Student: The target is an Inovirus Gp2 family protein from Rhodobacterales: MIQSALKHFYLRHPVPNPINITLTQKQVVDGQRIDDEISSANFRHFRNLLNSHLFGNAYKRHGRQLAMLVVRENGAWHRHHIHAIIEKPDHLTIEEFIALVLDCWTKTRFGYREHHFEQPTTQERKTGWLNYLLKKRSKDDLASSIDWANSTCFERR

The starting minibinder is: SAMEEDLRELKKVYNELARIAEEGPDAEDEIESLIKIIEEIEKRSDSAGVNTYINFLRTIIEFLQ

In silico complex, binder last:
């Protein structure tokens, strides 16, 4: 029931032109060990860098931004990974976009250079990442792993 | 921060709703109490992330009813 509610909630406003990205994080920086709140604040910094680069004052003054769904992975096997669905802007190739994402990510305090990405090619693949996470986390609650502060896809009408 | 505190409180609401989802229909008073908590947080918050989480929790409540 909870997973059905989450799927229903997401599918009303899915990320357009989605790229599935796994981003990795440093564990300790300047004596500060990463946790969920630090990770969320670090992702917010990343999101600000990326959107400021793409949209400038349209972002800063008017809130023009990329849609994202952001999920934290804190299990024993996937410690401190972030699984994100991020909107790719139409004017960039996928190669240009990934380079920009990594440039912004590695400028953040906890951003690490290792990553993985995948561009969905069908509707099934566009929702398959969420279904994959739901299946893999059958013992864990996916909804409790969503970074609600950074999941801007839900801000779209 | 105020946003982080509100998100932590909403997670507690989520955990109670998830438990109720497994137990079935004898939780109507408990759901009403959770709705009041959500309403209070909504009144004081101007965070988009807090409001998004609230909307998800309301979706869960709709599924429970």
């Amino acid at each position: 029931m909870i997973q059905s509610a989450l799927k229903h909630f997401y599918l009303r406003h899915p990320v357009p032109n989605p790229i599935n990205i796994t981003l990795t994080q440093k564990q300790v920086v300047d004596g500060q060990r990463i946790d969920d709140e630090i990770s969320s604040a670090n992702f917010r910094h990343f999101r600000n860098l990326l959107n400021s680069h793409l949209f400038g004052n349209a972002y800063k003054r008017h809130g023009r931004q990329l849609a994202m769904l952001v999920v934290r992975e804190n299990g024993a096997w996937h410690r401190h990974h972030i699984h994100a669905i991020i909107e790719k802007p139409d004017h960039l190739t996928i190669e240009e976009f990934i380079a920009l994402v990594l440039d912004c990510w590695t400028k953040t305090r906890f951003g690490y250079r290792e990553h993985h990405f995948e561009q969905p090619t069908t509707q099934e693949r566009k929702t398959g990442w969420l279904n994959y996470l739901l299946k893999k986390r059958s013992k864990d609650d996916l909804a409790s792993s969503i970074d609600w502060a950074n999941s801007t896809c839900f801000e779209r009408r | 921060s105020a946003m982080e505190e509100d998100l932590r409180e909403l997670k507690k609401v989520y955990n109670e709703l998830a438990r109720i989802a497994e137990e079935g229909p004898d939780a109507e008073d408990e759901i009403e109490s959770l709705i009041k908590i959500i309403e209070e947080i909504e009144k004081r918050s101007d965070s988009a992330g807090v409001n998004t989480y609230i909307n998800f929790l309301r979706t869960i409540i709709e599924f429970l009813q």

All structures and binding outcomes here are computed predictions, not measurements.

The first mutant combines A48K, F56I and T59M in the binder's third helix. A48 touches the target's E155, F56 nestles among its A5, L6, F9, A143 and W148, and T59 meets its A5. Is binding lost?

Tutor: Yes, predicted binding declines sharply, and no reliable complex emerges. Shorter, branched isoleucine may fill the hydrophobic pocket poorly, though any of the changes could be responsible. We keep the starting design.

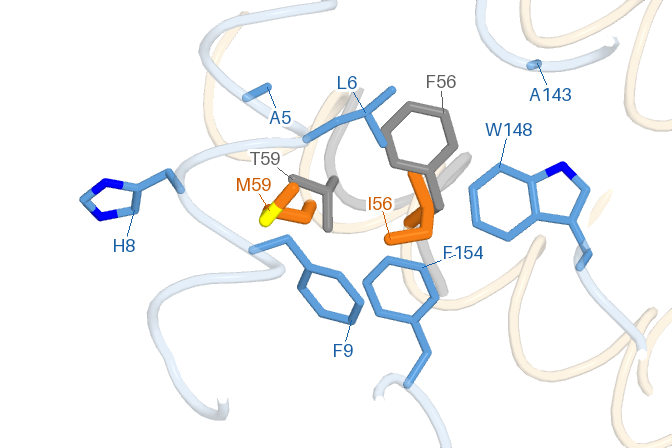
F56I and T59M near target A5, L6, F9 and W148, with old side chains gray, new ones orange and target residues blue. Dashes in these pictures mark polar contacts in a single prediction; the text counts only contacts that most of the models share.

Student: In helix 1, Y14 touches target I2, D141 and A143, hydrogen bonding to D141, while A21 grazes M1 and I2. In helix 3, Y53 leans on target W148. Would Y14L, A21K and Y53M tighten or loosen the grip?

Tutor: Loosen it greatly, the prediction says. L14 keeps I2 and A143 but loses D141, M53 still meets W148, and K21 finds no steady partner. Binder F56 also loses A143. Giving up the tyrosines' rings and a hydrogen bond may explain it.

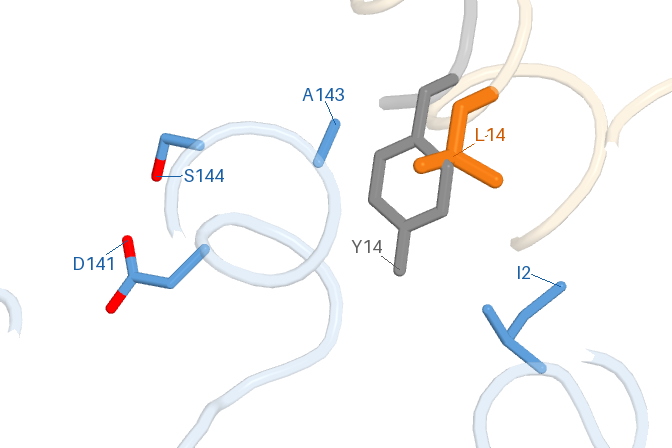
Y14L beside target I2, D141 and A143.

Student: A18, in helix 1, only brushes target I2, and F56 sits in its pocket. Do A18V and F56L push affinity up or down?

Tutor: Down, steeply, in the prediction, with no dependable pose. Leucine is hydrophobic but lacks a broad, flat face to set against target F9 and W148. That may matter, although A18V isn't cleared.

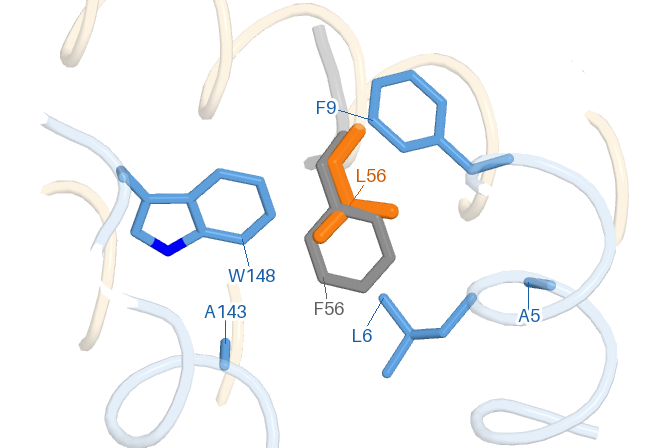
F56L among target A5, L6, F9, A143 and W148.

Student: What's the binding outcome of K11V with Y14G? In helix 1, K11 skims target S144, and Y14 has its packing and its bond to target D141.

Tutor: A large predicted reduction, and the binder has no clear placement. Glycine removes the whole side chain, and both new residues favor helices less, so the fold itself could suffer.

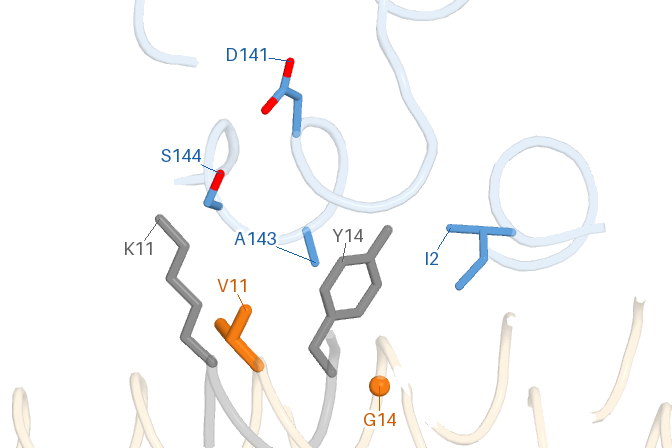
Y14G and K11V near target I2, D141, A143 and S144.

Student: L7, in helix 1, lightly touches target W148 and A149. F63, late in helix 3, lies against target M1, S4, A5 and H8. Is binding lost with L7A and F63L?

Tutor: Yes, modelled binding falls a long way. A7 has no lasting contact, and L63 keeps only M1 and A5. Binder E4 gains a salt bridge to target R44 and Y14 trades target D141 for the K139 backbone, while A48 leaves target E155. Losing contact with S4 and H8 may contribute.

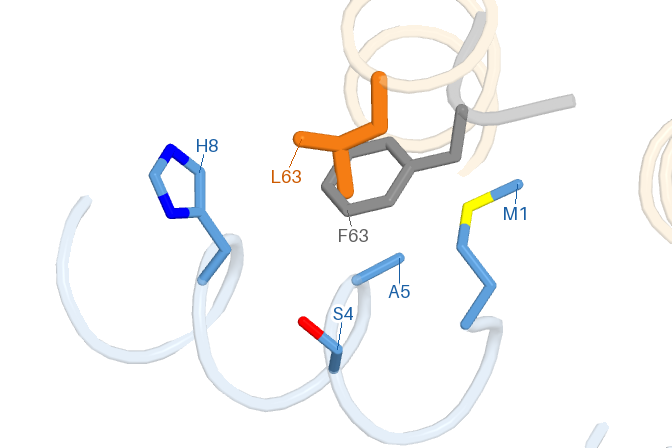
F63L beside target M1, S4, A5 and H8.

Student: In helix 1, E4 sits against the like-charged target E37, and R8 forms a salt bridge with it. I60, in helix 3, touches target I2. Would E4Q, R8N and I60T tighten or loosen the grip?

Tutor: Loosen it, as computed. Q4 still touches E37 without the repulsion, but N8 loses the bridge and T60 only grazes I2 and A5. The lost charge pair and hydrophobic bulk probably outweigh that relief.

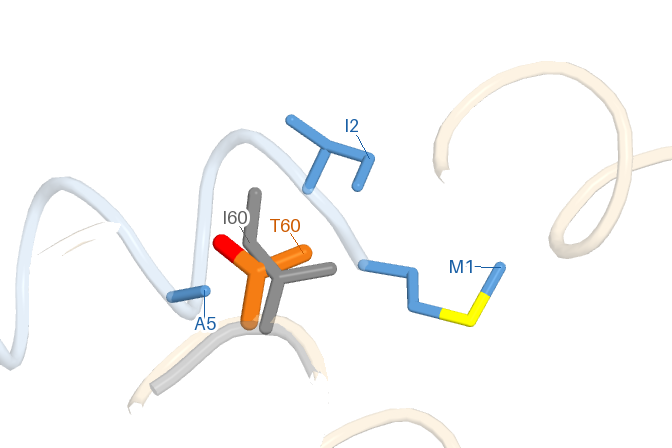
I60T near target M1, I2 and A5.

Student: Along helix 3, T52 contacts target F9, W148 and F154, Y53 contacts W148, and L64 contacts M1. I'd welcome your opinion on whether T52H, Y53H and L64N push affinity up or down.

Tutor: Far down, by prediction, leaving no trustworthy complex. These polar side chains probably suit the hydrophobic surface poorly, and histidine may crowd position 52.

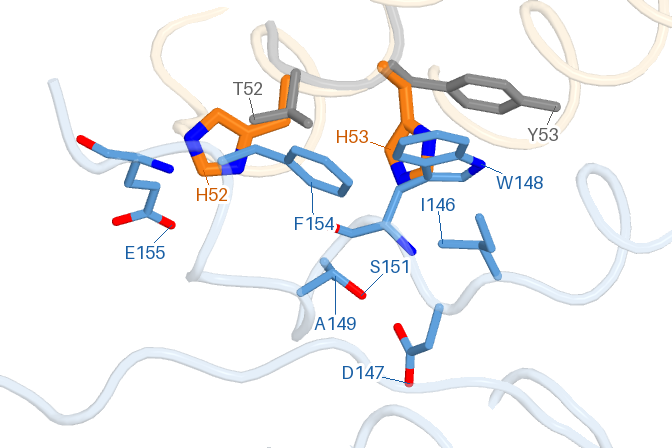
T52H and Y53H, laid onto the earlier design's pose, near target W148 and F154.

Student: What's the outcome of Y14F, Y53M and F56M? The old rings meet target D141, W148 and the pocket around F9, respectively.

Tutor: A severe reduction is expected, again without a settled pose. Phenylalanine cannot make Y14's hydrogen bond, and flexible methionines may be poor substitutes for rigid rings. The starting design still leads.

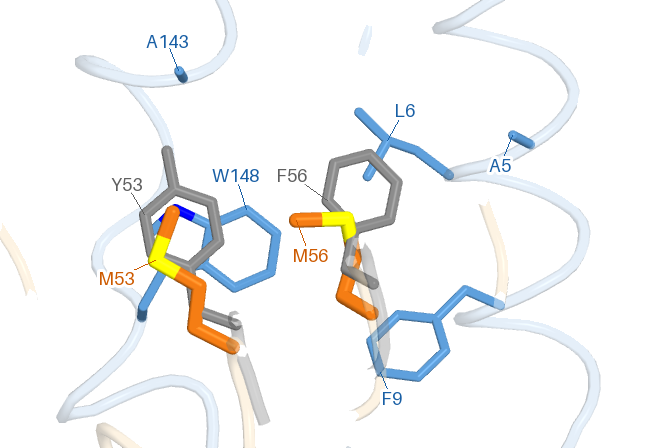
F56M and Y53M near target L6, F9 and W148.

Student: G24 is in a loop with no steady target contact. G49, in helix 3, brushes target W148 and A149, and F63 covers M1, S4, A5 and H8. Is binding lost with G24N, G49S and F63E?

Tutor: No, the prediction is a gain. S49 touches target A149 and hydrogen bonds to R47 and the backbone of A149 and S151. E63 hydrogen bonds to target S4 and H8 while touching A5, and N24 still has no partner. The pose shifts: binder Y14 leaves target I2 and D141, and binder E30 reaches M1, I2 and K139. The new hydrogen bonds plausibly help, though no change is isolated. All three carry forward in the best design so far.

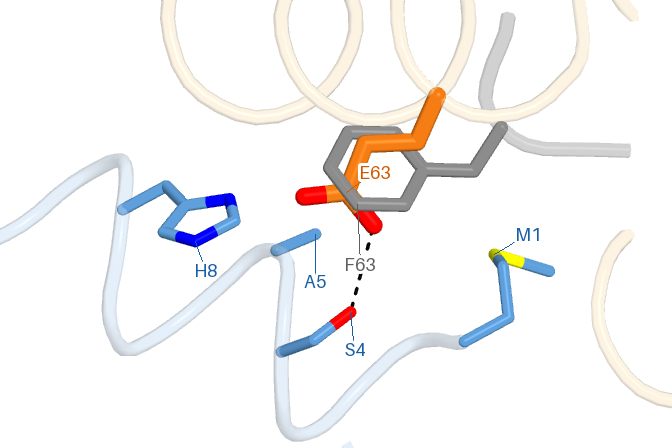
F63E beside target S4, A5 and H8.

Student: In that design, the binder's R44, in helix 2, packs and forms a salt bridge with target E37, and makes a backbone hydrogen bond with the target's own R44. T59 touches target A5 and F9. Would R44K and T59V tighten or loosen the grip?

Tutor: Tighten it, according to the prediction. K44 keeps the bridge and backbone bond, and V59 adds target R12 to A5 and F9, though binder E30 loses target K139. Valine replaces threonine's hydroxyl with a methyl at similar size, which may suit this nonpolar patch. Credit belongs to the pair, and this is now the best design so far.

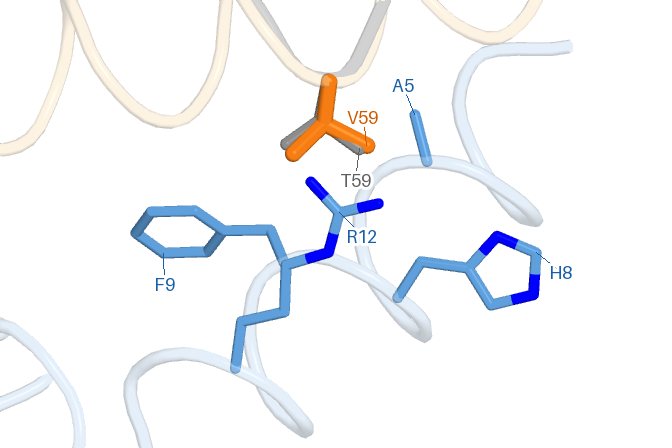
T59V against target A5, F9 and R12.

Student: With Y53 on target W148 and V59 on A5, F9 and R12, do Y53F and V59Y push affinity up or down?

Tutor: Down markedly, as modelled. F53 keeps W148, while Y59 holds A5 and hydrogen bonds to H8 but gives up F9 and R12. Binder E40, T52 and N55 lose target R72, W148 and H13, respectively. Position 59 may have little room, which would also fit the earlier methionine.

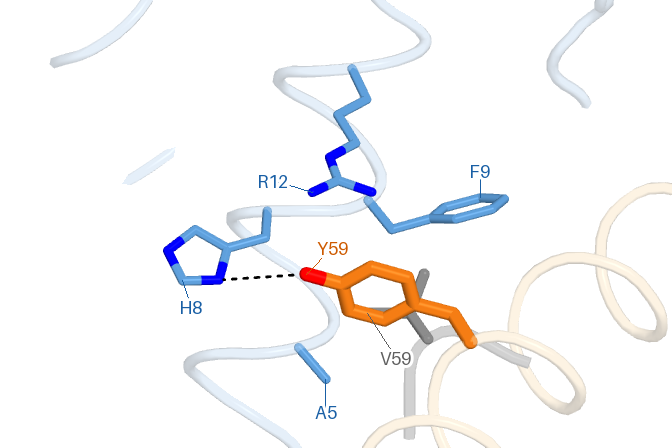
V59Y near target A5, H8, F9 and R12.

Student: F56 now contacts target A5, L6, F9 and W148, and E63 bonds to S4 and H8. What's the outcome of F56V with E63V?

Tutor: A big predicted reduction. V56 reaches only F9 and W148, and V63 only A5. Binder I37, E40 and S49 also lose their links to target S144, R72 and S151, respectively. An underfilled pocket and missing hydrogen bonds are likely causes.

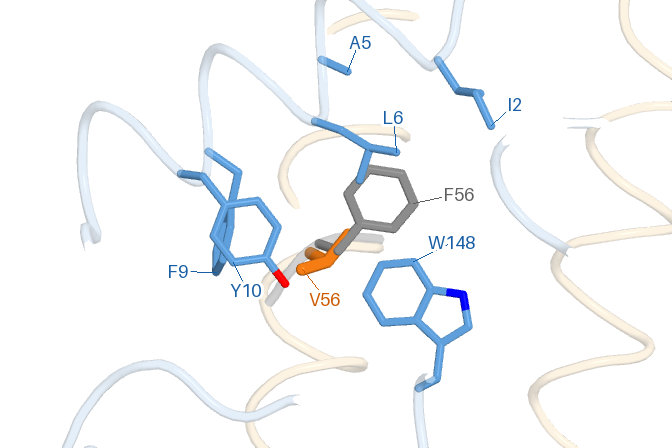
F56V among target A5, L6, F9 and W148.

Student: K44 pairs with target E37, F56 occupies the pocket, and L64 touches target M1. Is binding lost with K44A, F56Y and L64V?

Tutor: Yes, heavily in the prediction, with no credible pose. Alanine cannot form the salt bridge, and tyrosine's hydroxyl may be unwelcome in the pocket, but their effects can't be separated from L64V's.

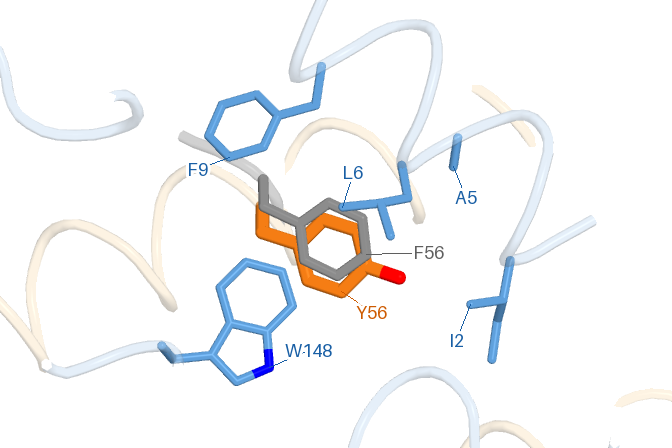
F56Y near target A5, L6, F9 and W148.

Student: E40, in helix 2, forms a salt bridge with target R72 while lying near the like-charged D147. F56 still faces target F9 and W148. Would E40L and F56D tighten or loosen the grip?

Tutor: Loosen it drastically, by computation, and the docking is uncertain. Burying aspartate among hydrophobic residues is probably costly, and leucine cannot pair with R72.

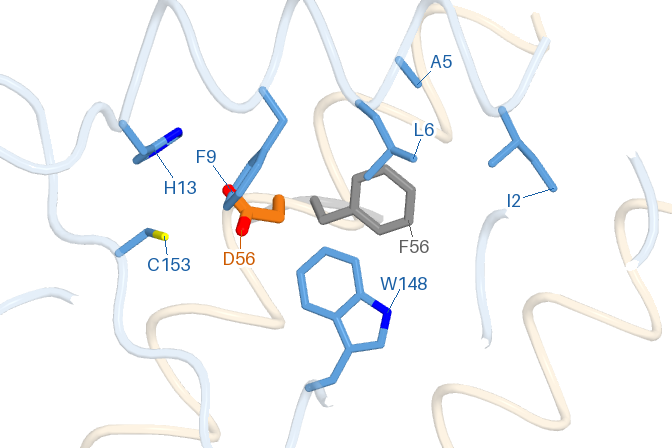
F56D, laid onto the earlier design's pose, near target L6, F9 and W148.

Student: E30, in helix 2, rests on target M1 and I2, E40 pairs with R72, and Y53 meets W148. Do E30Q, E40A and Y53K push affinity up or down?

Tutor: Expected affinity goes well down, with no convincing complex. Glutamine is a mild substitution, so I suspect the missing salt bridge or the ring lost beside W148.

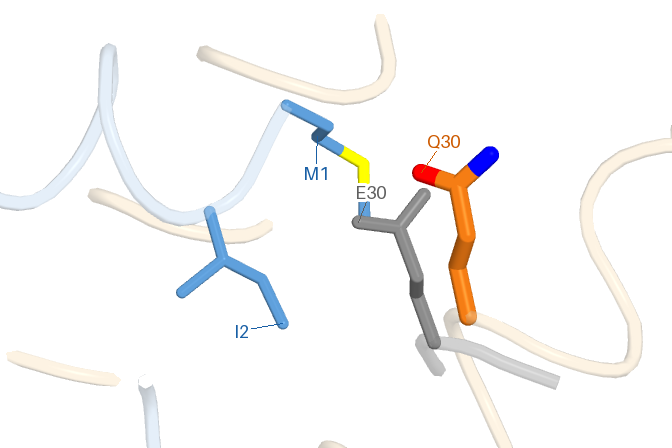
E30Q, laid onto the earlier design's pose, beside target M1 and I2.

Student: D46, in a loop, forms a salt bridge with target R47, and I60 touches target M1, I2 and A5. What's the binding outcome of D46E with I60Q?

Tutor: A predicted reduction. E46 loses the bridge despite keeping its charge, and Q60 merely grazes A5. Binder L7, Y14 and V59 pick up target A149, A143 and H8, respectively, but binder E30 and L34 come away from target I2. As with threonine, a polar residue at 60 seems a poor match.

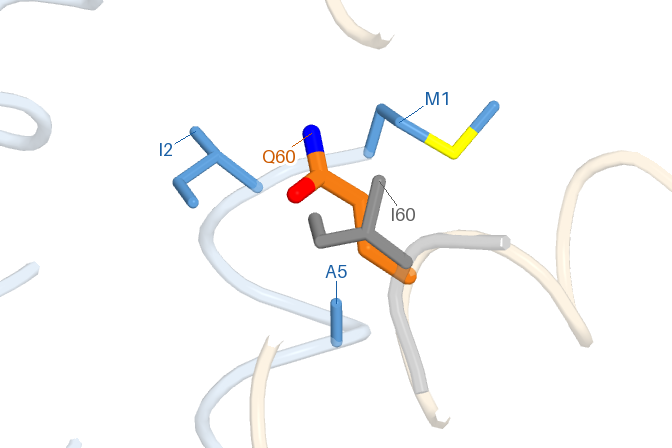
I60Q near target M1, I2 and A5.

Student: Which design comes out best overall, and what does this target want?

Tutor: The one carrying G24N, R44K, G49S, T59V and F63E, with a confidently modelled interface and better predicted binding than the start: SAMEEDLRELKKVYNELARIAEENPDAEDEIESLIKIIEEIEKKSDSASVNTYINFLRVIIEELQ

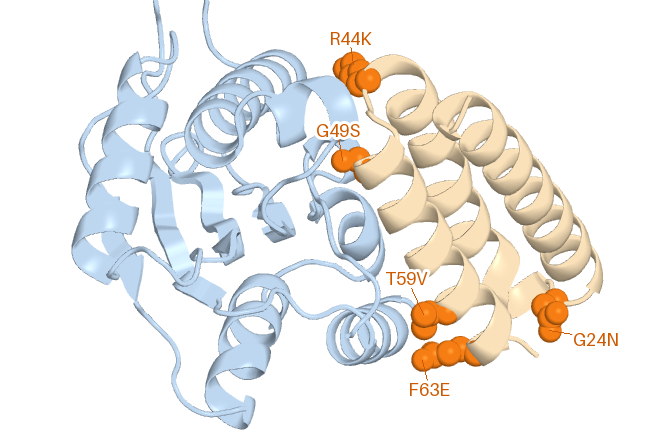
The final complex, with the target pale blue, the binder pale orange and side chains that differ from the start as orange spheres.

Tutor: The predictions favor a hydrophobic center on helix 3: F56 against target A5, L6, F9 and W148, Y53 on W148, compact V59 on A5 and F9, and I60 on M1, I2 and A5. From helix 2, binder I37 and I41 also cover W148.

Around that center they favor polar partners: S49 and T52 for the target backbone between A149 and C153, and E63 for target S4 and H8. Binder E40, K44, D46 and E62 pair with target R72, E37, R47 and R12, respectively.

They argue against replacing F56 or Y53, adding bulk at 59, making 60 polar, putting an aliphatic side chain at 63 or breaking the salt bridges. Since every mutant combines changes, each preference for a single position remains an inference.